# Designing a minibinder against an HEPN domain-containing protein

Target, HEPN domain-containing protein: MDNSLLDYCNEMASITSSYPDLQNRNIVGRAYYHAFHHAKFHLDSRLDWIQTTTKGGVHMQLYSKLKGYDKEVSSITKLNAEKLYSKLNALKKLRTRADYKLESVITKEIANFSIEESKRISELFIEI

Starting binder, 64 residues: NKKKERVKKKAKKAMFKALKSGKSISKVIRIGLKILKKYLPDMVDLHVDIVLDIVNEVKKELKQ

Folding the sequences together gives this model.
Amino acid sequence: MDNSLLDYCNEMASITSSYPDLQNRNIVGRAYYHAFHHAKFHLDSRLDWIQTTTKGGVHMQLYSKLKGYDKEVSSITKLNAEKLYSKLNALKKLRTRADYKLESVITKEIANFSIEESKRISELFIEI
Amino acid sequence: NKKKERVKKKAKKAMFKALKSGKSISKVIRIGLKILKKYLPDMVDLHVDIVLDIVNEVKKELKQ
Repeated sequence: MDNSLLDYCNEMASITSSYPDLQNRNIVGRAYYHAFHHAKFHLDSRLDWIQTTTKGGVHMQLYSKLKGYDKEVSSITKLNAEKLYSKLNALKKLRTRADYKLESVITKEIANFSIEESKRISELFIEI
Repeated sequence: NKKKERVKKKAKKAMFKALKSGKSISKVIRIGLKILKKYLPDMVDLHVDIVLDIVNEVKKELKQ
């Protein structure tokens, strides 16, 4: 699983932009996608997911599985599933703010948090 | 409700202390989210919004 998208986020964060709010929004979005993609890859490969009847896109399907996690059919603990859900949900909320709430300012500090949290999600899969 | 407000106050106190001691805003946000996860686990969808509001409050209170 490559980390090029997260690496690009770090590179973007070090560049001064004429459009800093837009750049920060872009970083938040890409950091979330990195985290989601890594989580889906590892969970799909580590969990015997029964096909869900949850309607919606792949994001909603992953969150439904994490929220309704049943430890009897999976190799990850409930504590780790809750930790992962909490971190992914925080990044998803920030991505939604970045994409759809244009009146909100996305600061450099928020973009940095998104990068750091995305990295922490990747590191969580080393531990589980 | 009263539990939500007590937990918000607890989070704000810890976040203020962290910011005043020189922690990054990223770390301050993470501290707040950790507290909300521990004491308000059934409100996860609101945690980011609550913490970002607190960040704005504590930054204002530390303004020179």

Nothing below was measured: the structures and the effects on binding alike come from a prediction model, and are best read as reasonable guesses.

## 1. D45L, D49S and L52Q

The starting design is our first parent, the running best that each variant must beat. What happens if helix 3 of the binder swaps two acids and a leucine through D45L, D49S and L52Q? Computed binding goes down sharply, and the parent stays. In the parent, Asp45 hydrogen-bonds to the target's Asn89, Asp49 forms a salt bridge with the target's Arg97, and Leu52 packs against the target's Arg97 and Ile110. For the variant, the model finds no docking it trusts. Losing the negative charge opposite Arg97 may contribute, though the three mutations can't be separated.

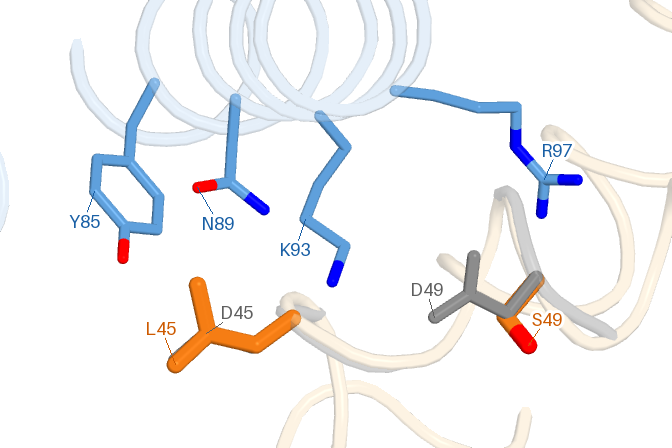
D45L and D49S laid onto the earlier design's pose, near target residues Tyr85, Asn89, Lys93 and Arg97; old side chains are gray, new ones orange and the target's blue. Dashes in these pictures mark polar contacts in a single prediction; the discussion ignores those that don't recur across predictions.

## 2. D45E, V48E and L52E

Would the same helix do better with more acid, given the basic residues across from it? Take D45E, V48E and L52E together. The predicted effect is strongly negative, so the parent is unchanged. Val48 had been packing against the target's Ala90, Lys93 and Leu94, and Leu52 against Arg97 and Ile110. With three glutamates, no reliable docked arrangement emerges. A likely reason is that charged side chains fit poorly where valine and leucine had met greasy target residues such as Leu94 and Ile110.

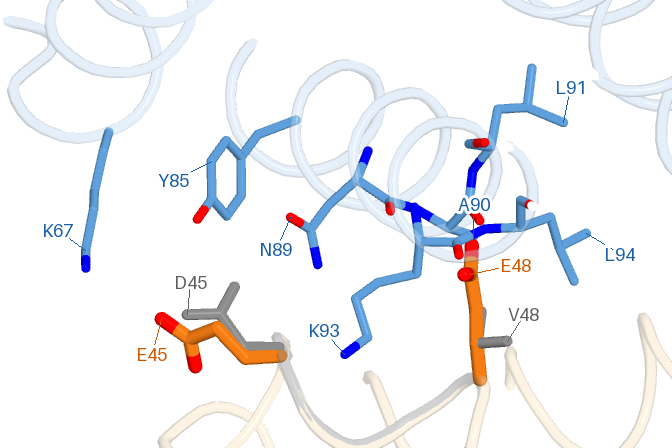
D45E and V48E laid onto the earlier design's pose, with target residues Lys67, Tyr85, Asn89, Ala90, Leu91, Lys93 and Leu94.

## 3. R30E, K37E and D42E

What if two basic residues on helix 2 turn acidic, as R30E and K37E, while D42E lengthens an acid in the loop? Computed binding goes down, though less drastically than before, and the parent holds. Arg30 had paired with the target's Glu116 while lying close to the like-charged Arg120. Glu30 pairs with Arg120 instead, and Glu37 gains a hydrogen bond to the target's Ser86. Residue 42 has no steady contact either way, and Val44 stops packing on Asn89. Perhaps the new acid at position 30 is repelled by Glu116.

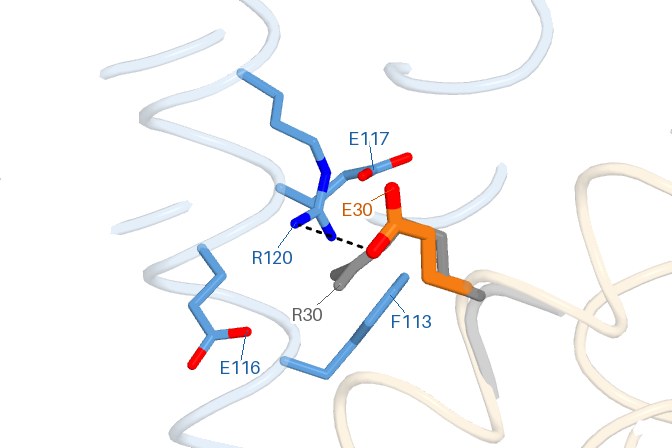
R30E beside target residues Phe113, Glu116, Glu117 and Arg120.

## 4. I25V, S26A and K37Q

Can helix 2 be trimmed and made less charged? This variant carries I25V, S26A and K37Q. Computed binding goes up strongly, and the variant becomes the new parent. Val25 still packs on the target's Glu109. Ala26 still packs on Phe113 but gives up serine's hydrogen bond to that residue's backbone. Gln37 keeps its packing on Ser86 and adds hydrogen bonds to Ser86 and to the backbone of Glu82. Elsewhere, the binder's Lys59 picks up a salt bridge with Glu109, while Val44 no longer packs on Asn89. Glutamine's neutral, hydrogen-bonding side chain may suit its spot better than lysine's charge, but the gain belongs to the set.

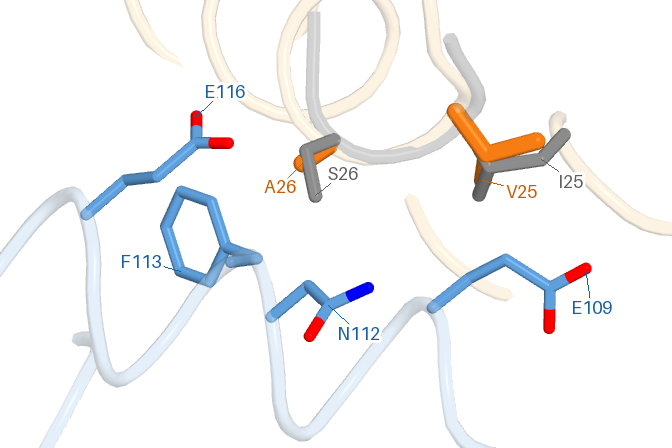
S26A and I25V beside target residues Glu109, Asn112, Phe113 and Glu116.

## 5. K2G, K17E and L46Y

Does it matter what sits away from the interface? K2G and K17E alter helix 1, and L46Y alters helix 3. Computed binding stays about where it was, and the parent is kept. None of the three positions has a steady contact with the target, before or after. That probably explains the flat result: even a reversed charge or an added aromatic ring has no partner to gain or lose here.

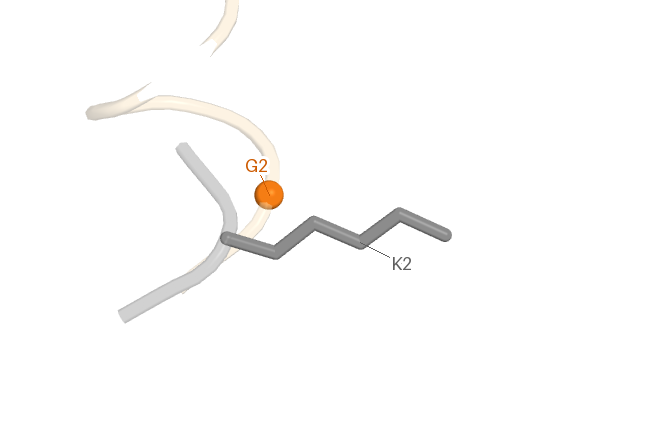
K2G, with no target residue close enough to be drawn.

## 6. R30Y, V44Q and L52F

Could aromatic rings do the work of Arg30 and Leu52? The variant combines R30Y and L52F with V44Q. The answer is a steep fall in computed binding, and the parent remains. There, Arg30 lies along the target's Arg120, Val44 packs on Tyr85 and Ser86 while its backbone hydrogen-bonds to Asn89, and Leu52 packs on Arg97 and Ile110. The model can't place the variant with any confidence. One plausible factor is Gln44, which puts a polar side chain where valine had packed against the ring of Tyr85.

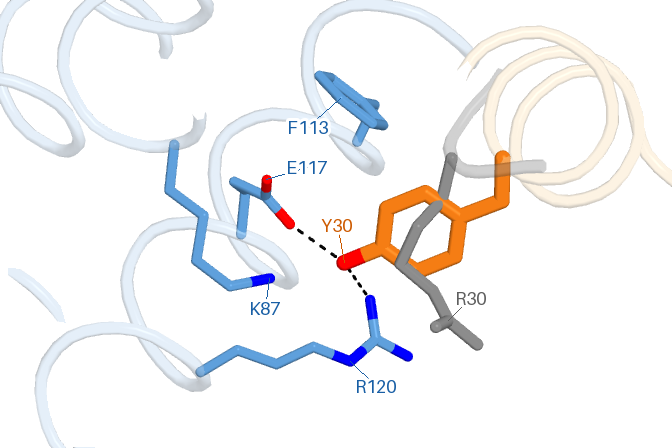
R30Y beside target residues Lys87, Phe113, Glu117 and Arg120.

## 7. Q37T, D45S and D49Y

How much do the polar contacts count? Q37T and D45S shorten two of the side chains involved, and D49Y replaces an acid with a ring. The predicted effect is heavily negative; the parent carries on. Thr37 only grazes Ser86, without glutamine's hydrogen bonds. Ser45 likewise makes only light contact with Asn89 and Lys93, both of which Asp45 had hydrogen-bonded. Tyr49 packs on Lys93 and Arg97, but the salt bridge to Arg97 is gone, as are Val44's backbone hydrogen bond and Leu52's packing on Arg97. Presumably the ring's new packing doesn't repay those polar losses.

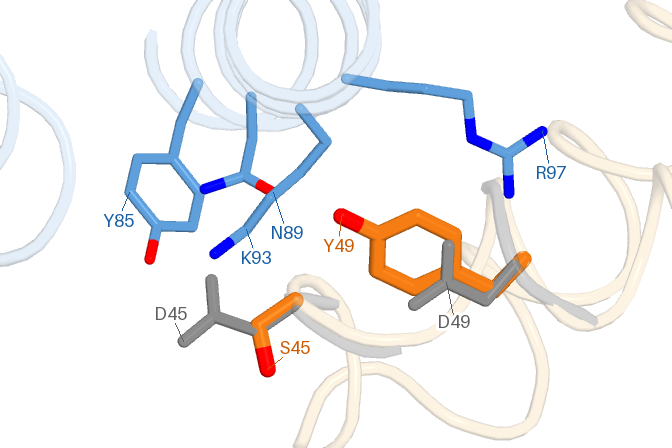
D49Y and D45S beside target residues Tyr85, Asn89, Lys93 and Arg97.

## 8. V25A, D49G and K59P

What if side chains are cut back further, with V25A and D49G, and a proline enters helix 3 as K59P? Computed binding drops a long way, leaving the parent in place. Val25 had packed on Glu109, Asp49 had paired with Arg97, and Lys59 had paired with Glu109. No dependable docking is predicted for the variant. Proline tends to break helices, so K59P may disturb more than its own salt bridge, but the other two mutations could also be to blame.

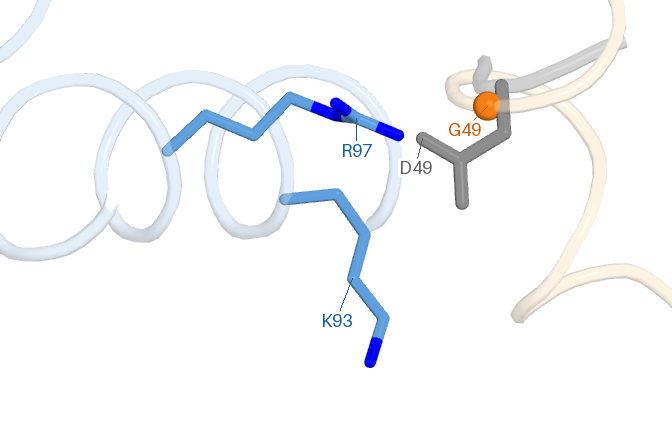
D49G beside target residues Lys93 and Arg97.

## 9. R30I, L33I and L52S

Is a greasier helix 2 worth having? R30I and L33I test that, alongside L52S on helix 3. Computed binding goes down by a large margin, and the parent survives. Its Arg30 packs on Arg120, its Leu33 on Phe113, and its Leu52 on Arg97 and Ile110. The variant yields no trustworthy pose, so its own contacts can't be read. Ser52 is a reasonable suspect, being small and polar where leucine had packed against Ile110.

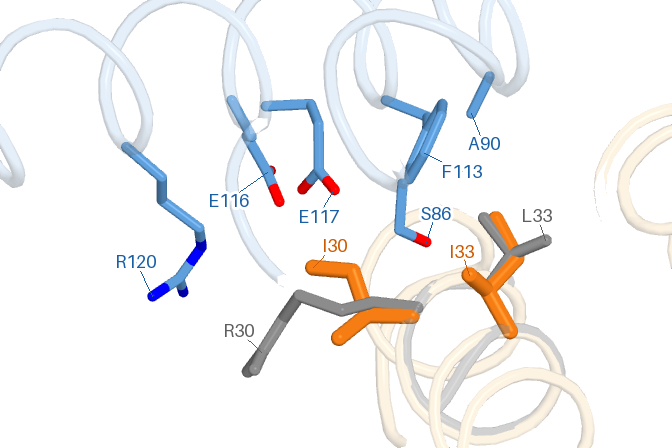
R30I and L33I laid onto the earlier design's pose, with target residues Ser86, Ala90, Phe113, Glu116, Glu117 and Arg120.

## 10. K13R, K34E and K63A

Three lysines without steady target contacts change next: K13R on helix 1, K34E on helix 2 and K63A on helix 3. Can any of this matter? Computed binding goes up, and this variant is the new parent. Positions 13 and 63 still have no steady contact, but Glu34 now lightly touches the target's Lys87. Leu52 loses its packing on Arg97. The reversed charge at position 34 probably helps by facing a lysine with an acid, though no variant tests it alone.

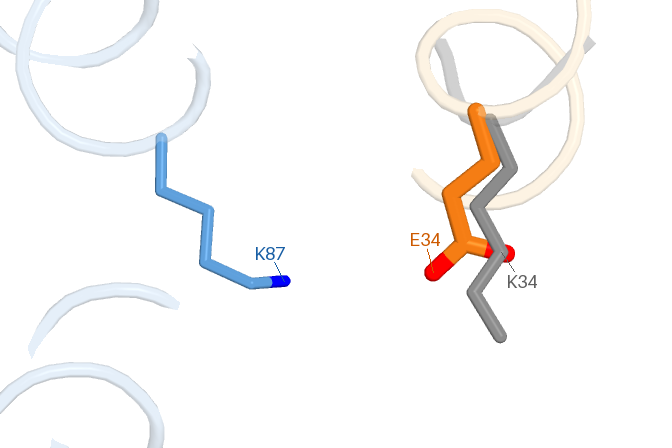
K34E beside target residue Lys87.

## 11. V48M, D49Q and K59A

Can a longer greasy side chain make up for lost charges? V48M extends position 48, while D49Q and K59A neutralize two others. The predicted effect is sharply negative, and the parent stays. Met48 keeps valine's contacts with Ala90, Lys93 and Leu94 and adds Phe113. But Gln49 only brushes Arg97, Ala59 has no steady contact, and both salt bridges, to Arg97 and Glu109, disappear. Arg30 gains one with Glu116. On balance, the two lost charge pairs seem likely to outweigh what is gained.

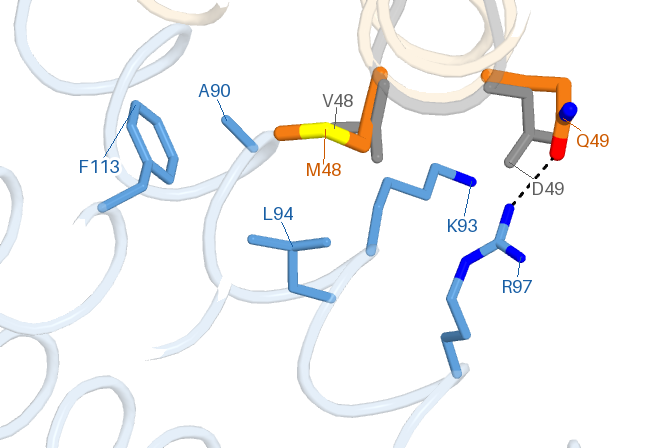
V48M and D49Q beside target residues Ala90, Lys93, Leu94, Arg97 and Phe113.

## 12. V25A, Q37R and D49S

What does a positive charge do at position 37? Q37R is tried with V25A and D49S. Computed binding falls far below the parent's, so nothing is carried forward. In the parent, Gln37 packs on Ser86, Val25 on Glu109, and Asp49 pairs with Arg97. The variant has no pose the model trusts. Asp49's lost charge may again count against it, but Arg37 and the smaller Ala25 are equally open to suspicion.

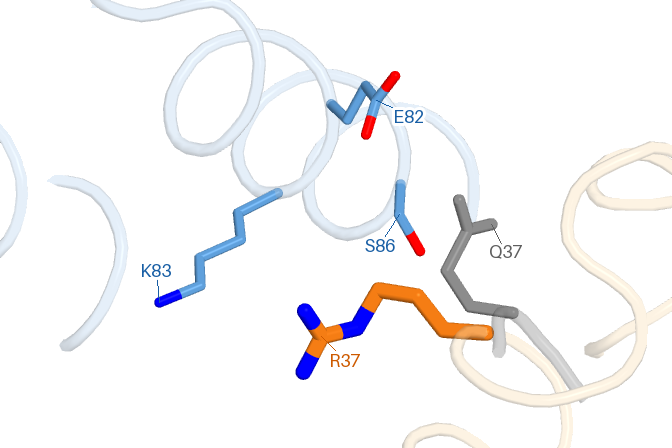
Q37R beside target residues Glu82, Lys83 and Ser86.

## 13. A26R, V44S and D49Y

Is there room for a big side chain at position 26? A26R asks this, together with V44S and D49Y. The predicted effect is strongly negative, and the parent is retained. Its Ala26 packs on Asn112 and Phe113, its Val44 on Tyr85 and Asn89, and its Asp49 pairs with Arg97. Once more, the docking can't be predicted reliably. Arginine may simply be too bulky where alanine sat snugly, although the other two mutations also remove parent contacts.

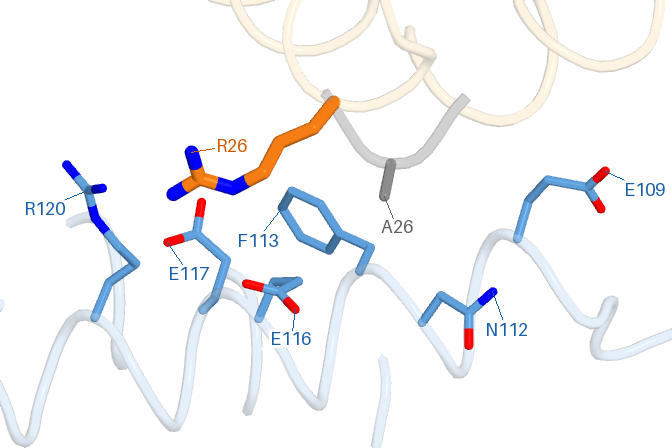
A26R beside target residues Glu109, Asn112, Phe113, Glu116, Glu117 and Arg120.

## 14. E34L, D45E and K59R

Are like-for-like charges interchangeable? D45E and K59R keep theirs, whereas E34L discards one. Computed binding goes down, plainly but not drastically, and the parent stands. Glu45 touches Asn89 and Lys93 as lightly as aspartate did. Arg59 only skims Glu109, where lysine had a salt bridge. Leu34 loses its light touch on Lys87, and Arg30 now sits near that lysine, like charge beside like. Asp49 does gain a salt bridge with Lys93. Removing the acid near Lys87 is a likely part of the cost.

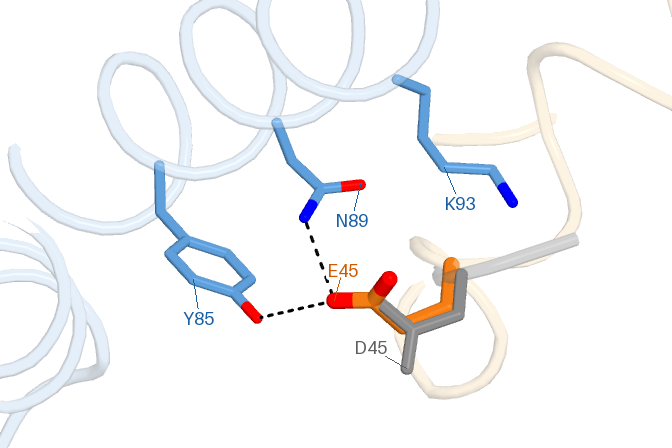
D45E beside target residues Tyr85, Asn89 and Lys93.

## 15. I29L, D45L and L52Y

Here I29L reshapes a greasy side chain, D45L removes an acid and L52Y brings in a ring. Do good-looking contacts guarantee a good result? Computed binding goes down severely, and the parent is kept. Yet Leu29 still packs on Phe113, Tyr52 on Ile110, and Leu45 on Asn89, with a backbone hydrogen bond to Lys93. Arg30 gains a salt bridge with Glu117 but nears Lys87; Leu33 adds packing on Ala90, and Ala26 loses Asn112. These contacts don't explain so large a fall.

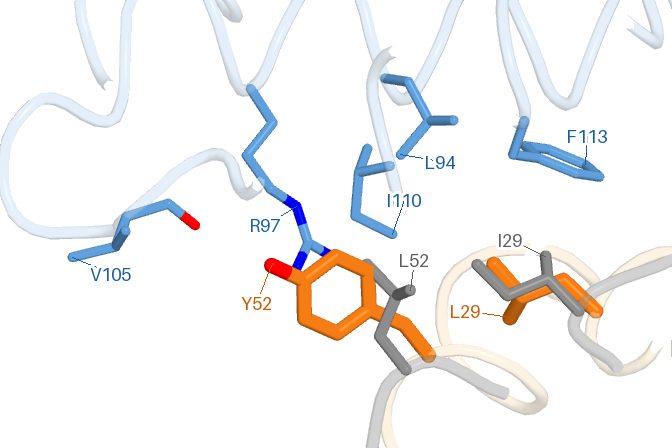
L52Y and I29L beside target residues Leu94, Arg97, Val105, Ile110 and Phe113.

## 16. K2S, K4E and K10L

What if helix 1 sheds three positive charges, through K2S, K4E and K10L? Computed binding barely moves, and the parent keeps its place. None of these residues has a steady contact with the target in either design. Distance from the interface is the probable reason that a small polar, an acidic and a greasy replacement are all tolerated together.

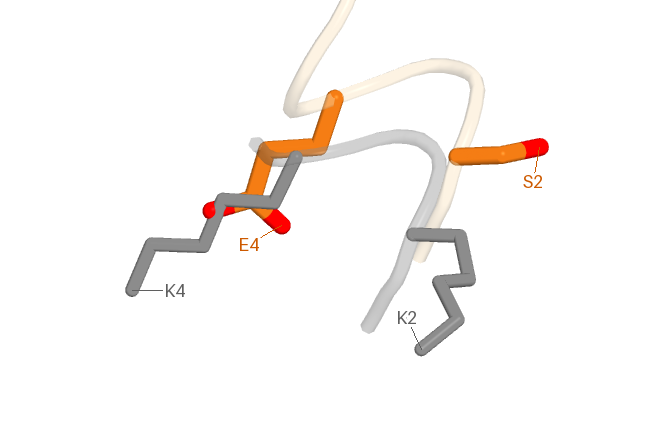
K2S and K4E, with no target residue close enough to be drawn.

## 17. I29L, L33H and D49E

I29L returns, now with L33H and D49E. Does a histidine belong among the greasy residues of helix 2? Computed binding goes up, and the variant becomes the parent. Leu29 keeps its packing on Phe113. His33 leaves Phe113 and instead packs on and hydrogen-bonds to Ser86. Glu49 only lightly touches Arg97, a weaker contact than aspartate's salt bridge. Arg30 now hydrogen-bonds to Glu116's backbone and packs on Glu117, despite lying near Lys87. Histidine's ability to hydrogen-bond, which leucine lacks, may be part of the gain.

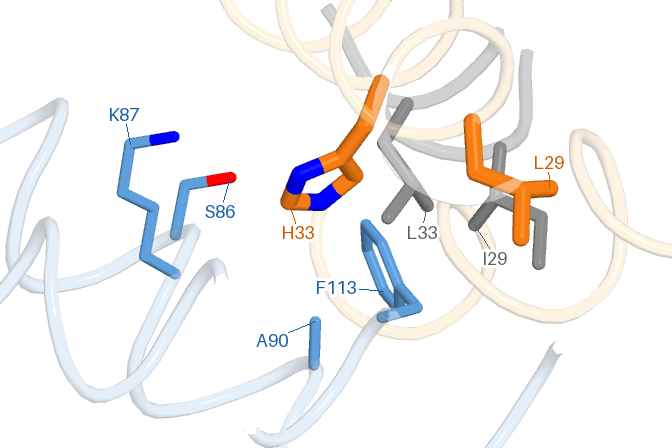
L33H and I29L beside target residues Ser86, Lys87, Ala90 and Phe113.

## 18. V25S, L29M and E34P

Last, how does helix 2 take V25S, L29M and E34P? The predicted effect is strongly negative, and the parent is not replaced. Ser25 still packs on Glu109 and Met29 on Phe113. Pro34, however, loses glutamate's salt bridges with Lys83 and Lys87. Arg30 packs on Phe113 and Glu116 but drops its hydrogen bond to Glu116's backbone, and His33 loses the one to Ser86. A proline within the helix, carrying no charge, is the likeliest culprit.

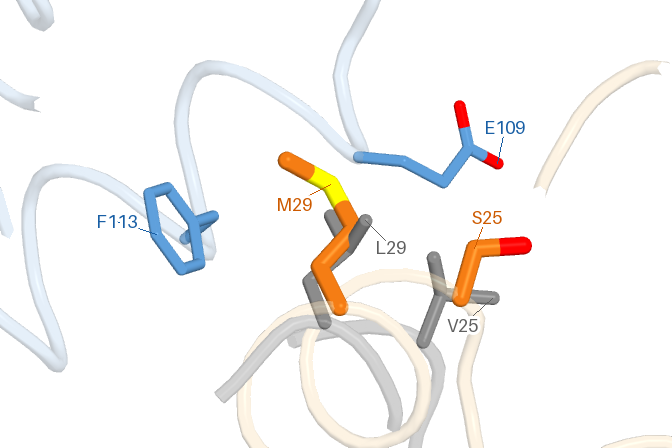
V25S and L29M beside target residues Glu109 and Phe113.

The best design overall is therefore the variant from section 17, with computed binding far above the starting design's.

Final binder: NKKKERVKKKAKRAMFKALKSGKSVAKVLRIGHEILQKYLPDMVDLHVEIVLDIVNEVKKELAQ

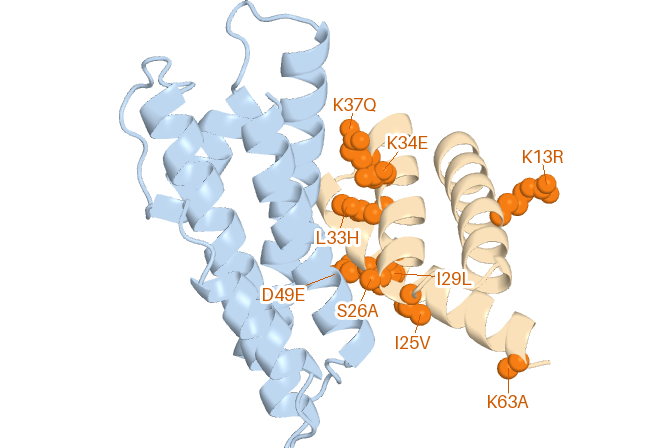
The whole final complex, with the target pale blue, the binder pale orange and the side chains that differ from the start shown as orange spheres.

## What this target wants from a binder

The predictions favor two binder helices whose greasy contacts are framed by well-placed charges. On helix 2, they favor valine at 25, small alanine at 26 and leucine at 29, facing Glu109, Asn112 and Phe113. Arginine at 30 suits the mixed charges around Glu116, Glu117 and Arg120; every replacement tried there came with a loss. Histidine at 33 and glutamine at 37 suit Ser86, and glutamate at 34 suits Lys83 and Lys87.

On helix 3, they favor valine at 44 and 48 and leucine at 52, against Tyr85, Ala90, Leu94 and Ile110. Aspartate at 45 serves Asn89 and Lys93, and even glutamate did not improve on it. Position 49 seems to want an acid near Arg97, and lysine at 59 pairs with Glu109.

What should be avoided? Probably polar or charged side chains at 44 and 52, bulk at 26, and proline inside either helix. Most of these lessons rest on mutations made together, so they remain tentative. Positions 2, 4, 10, 17 and 46, away from the target, appear free to vary.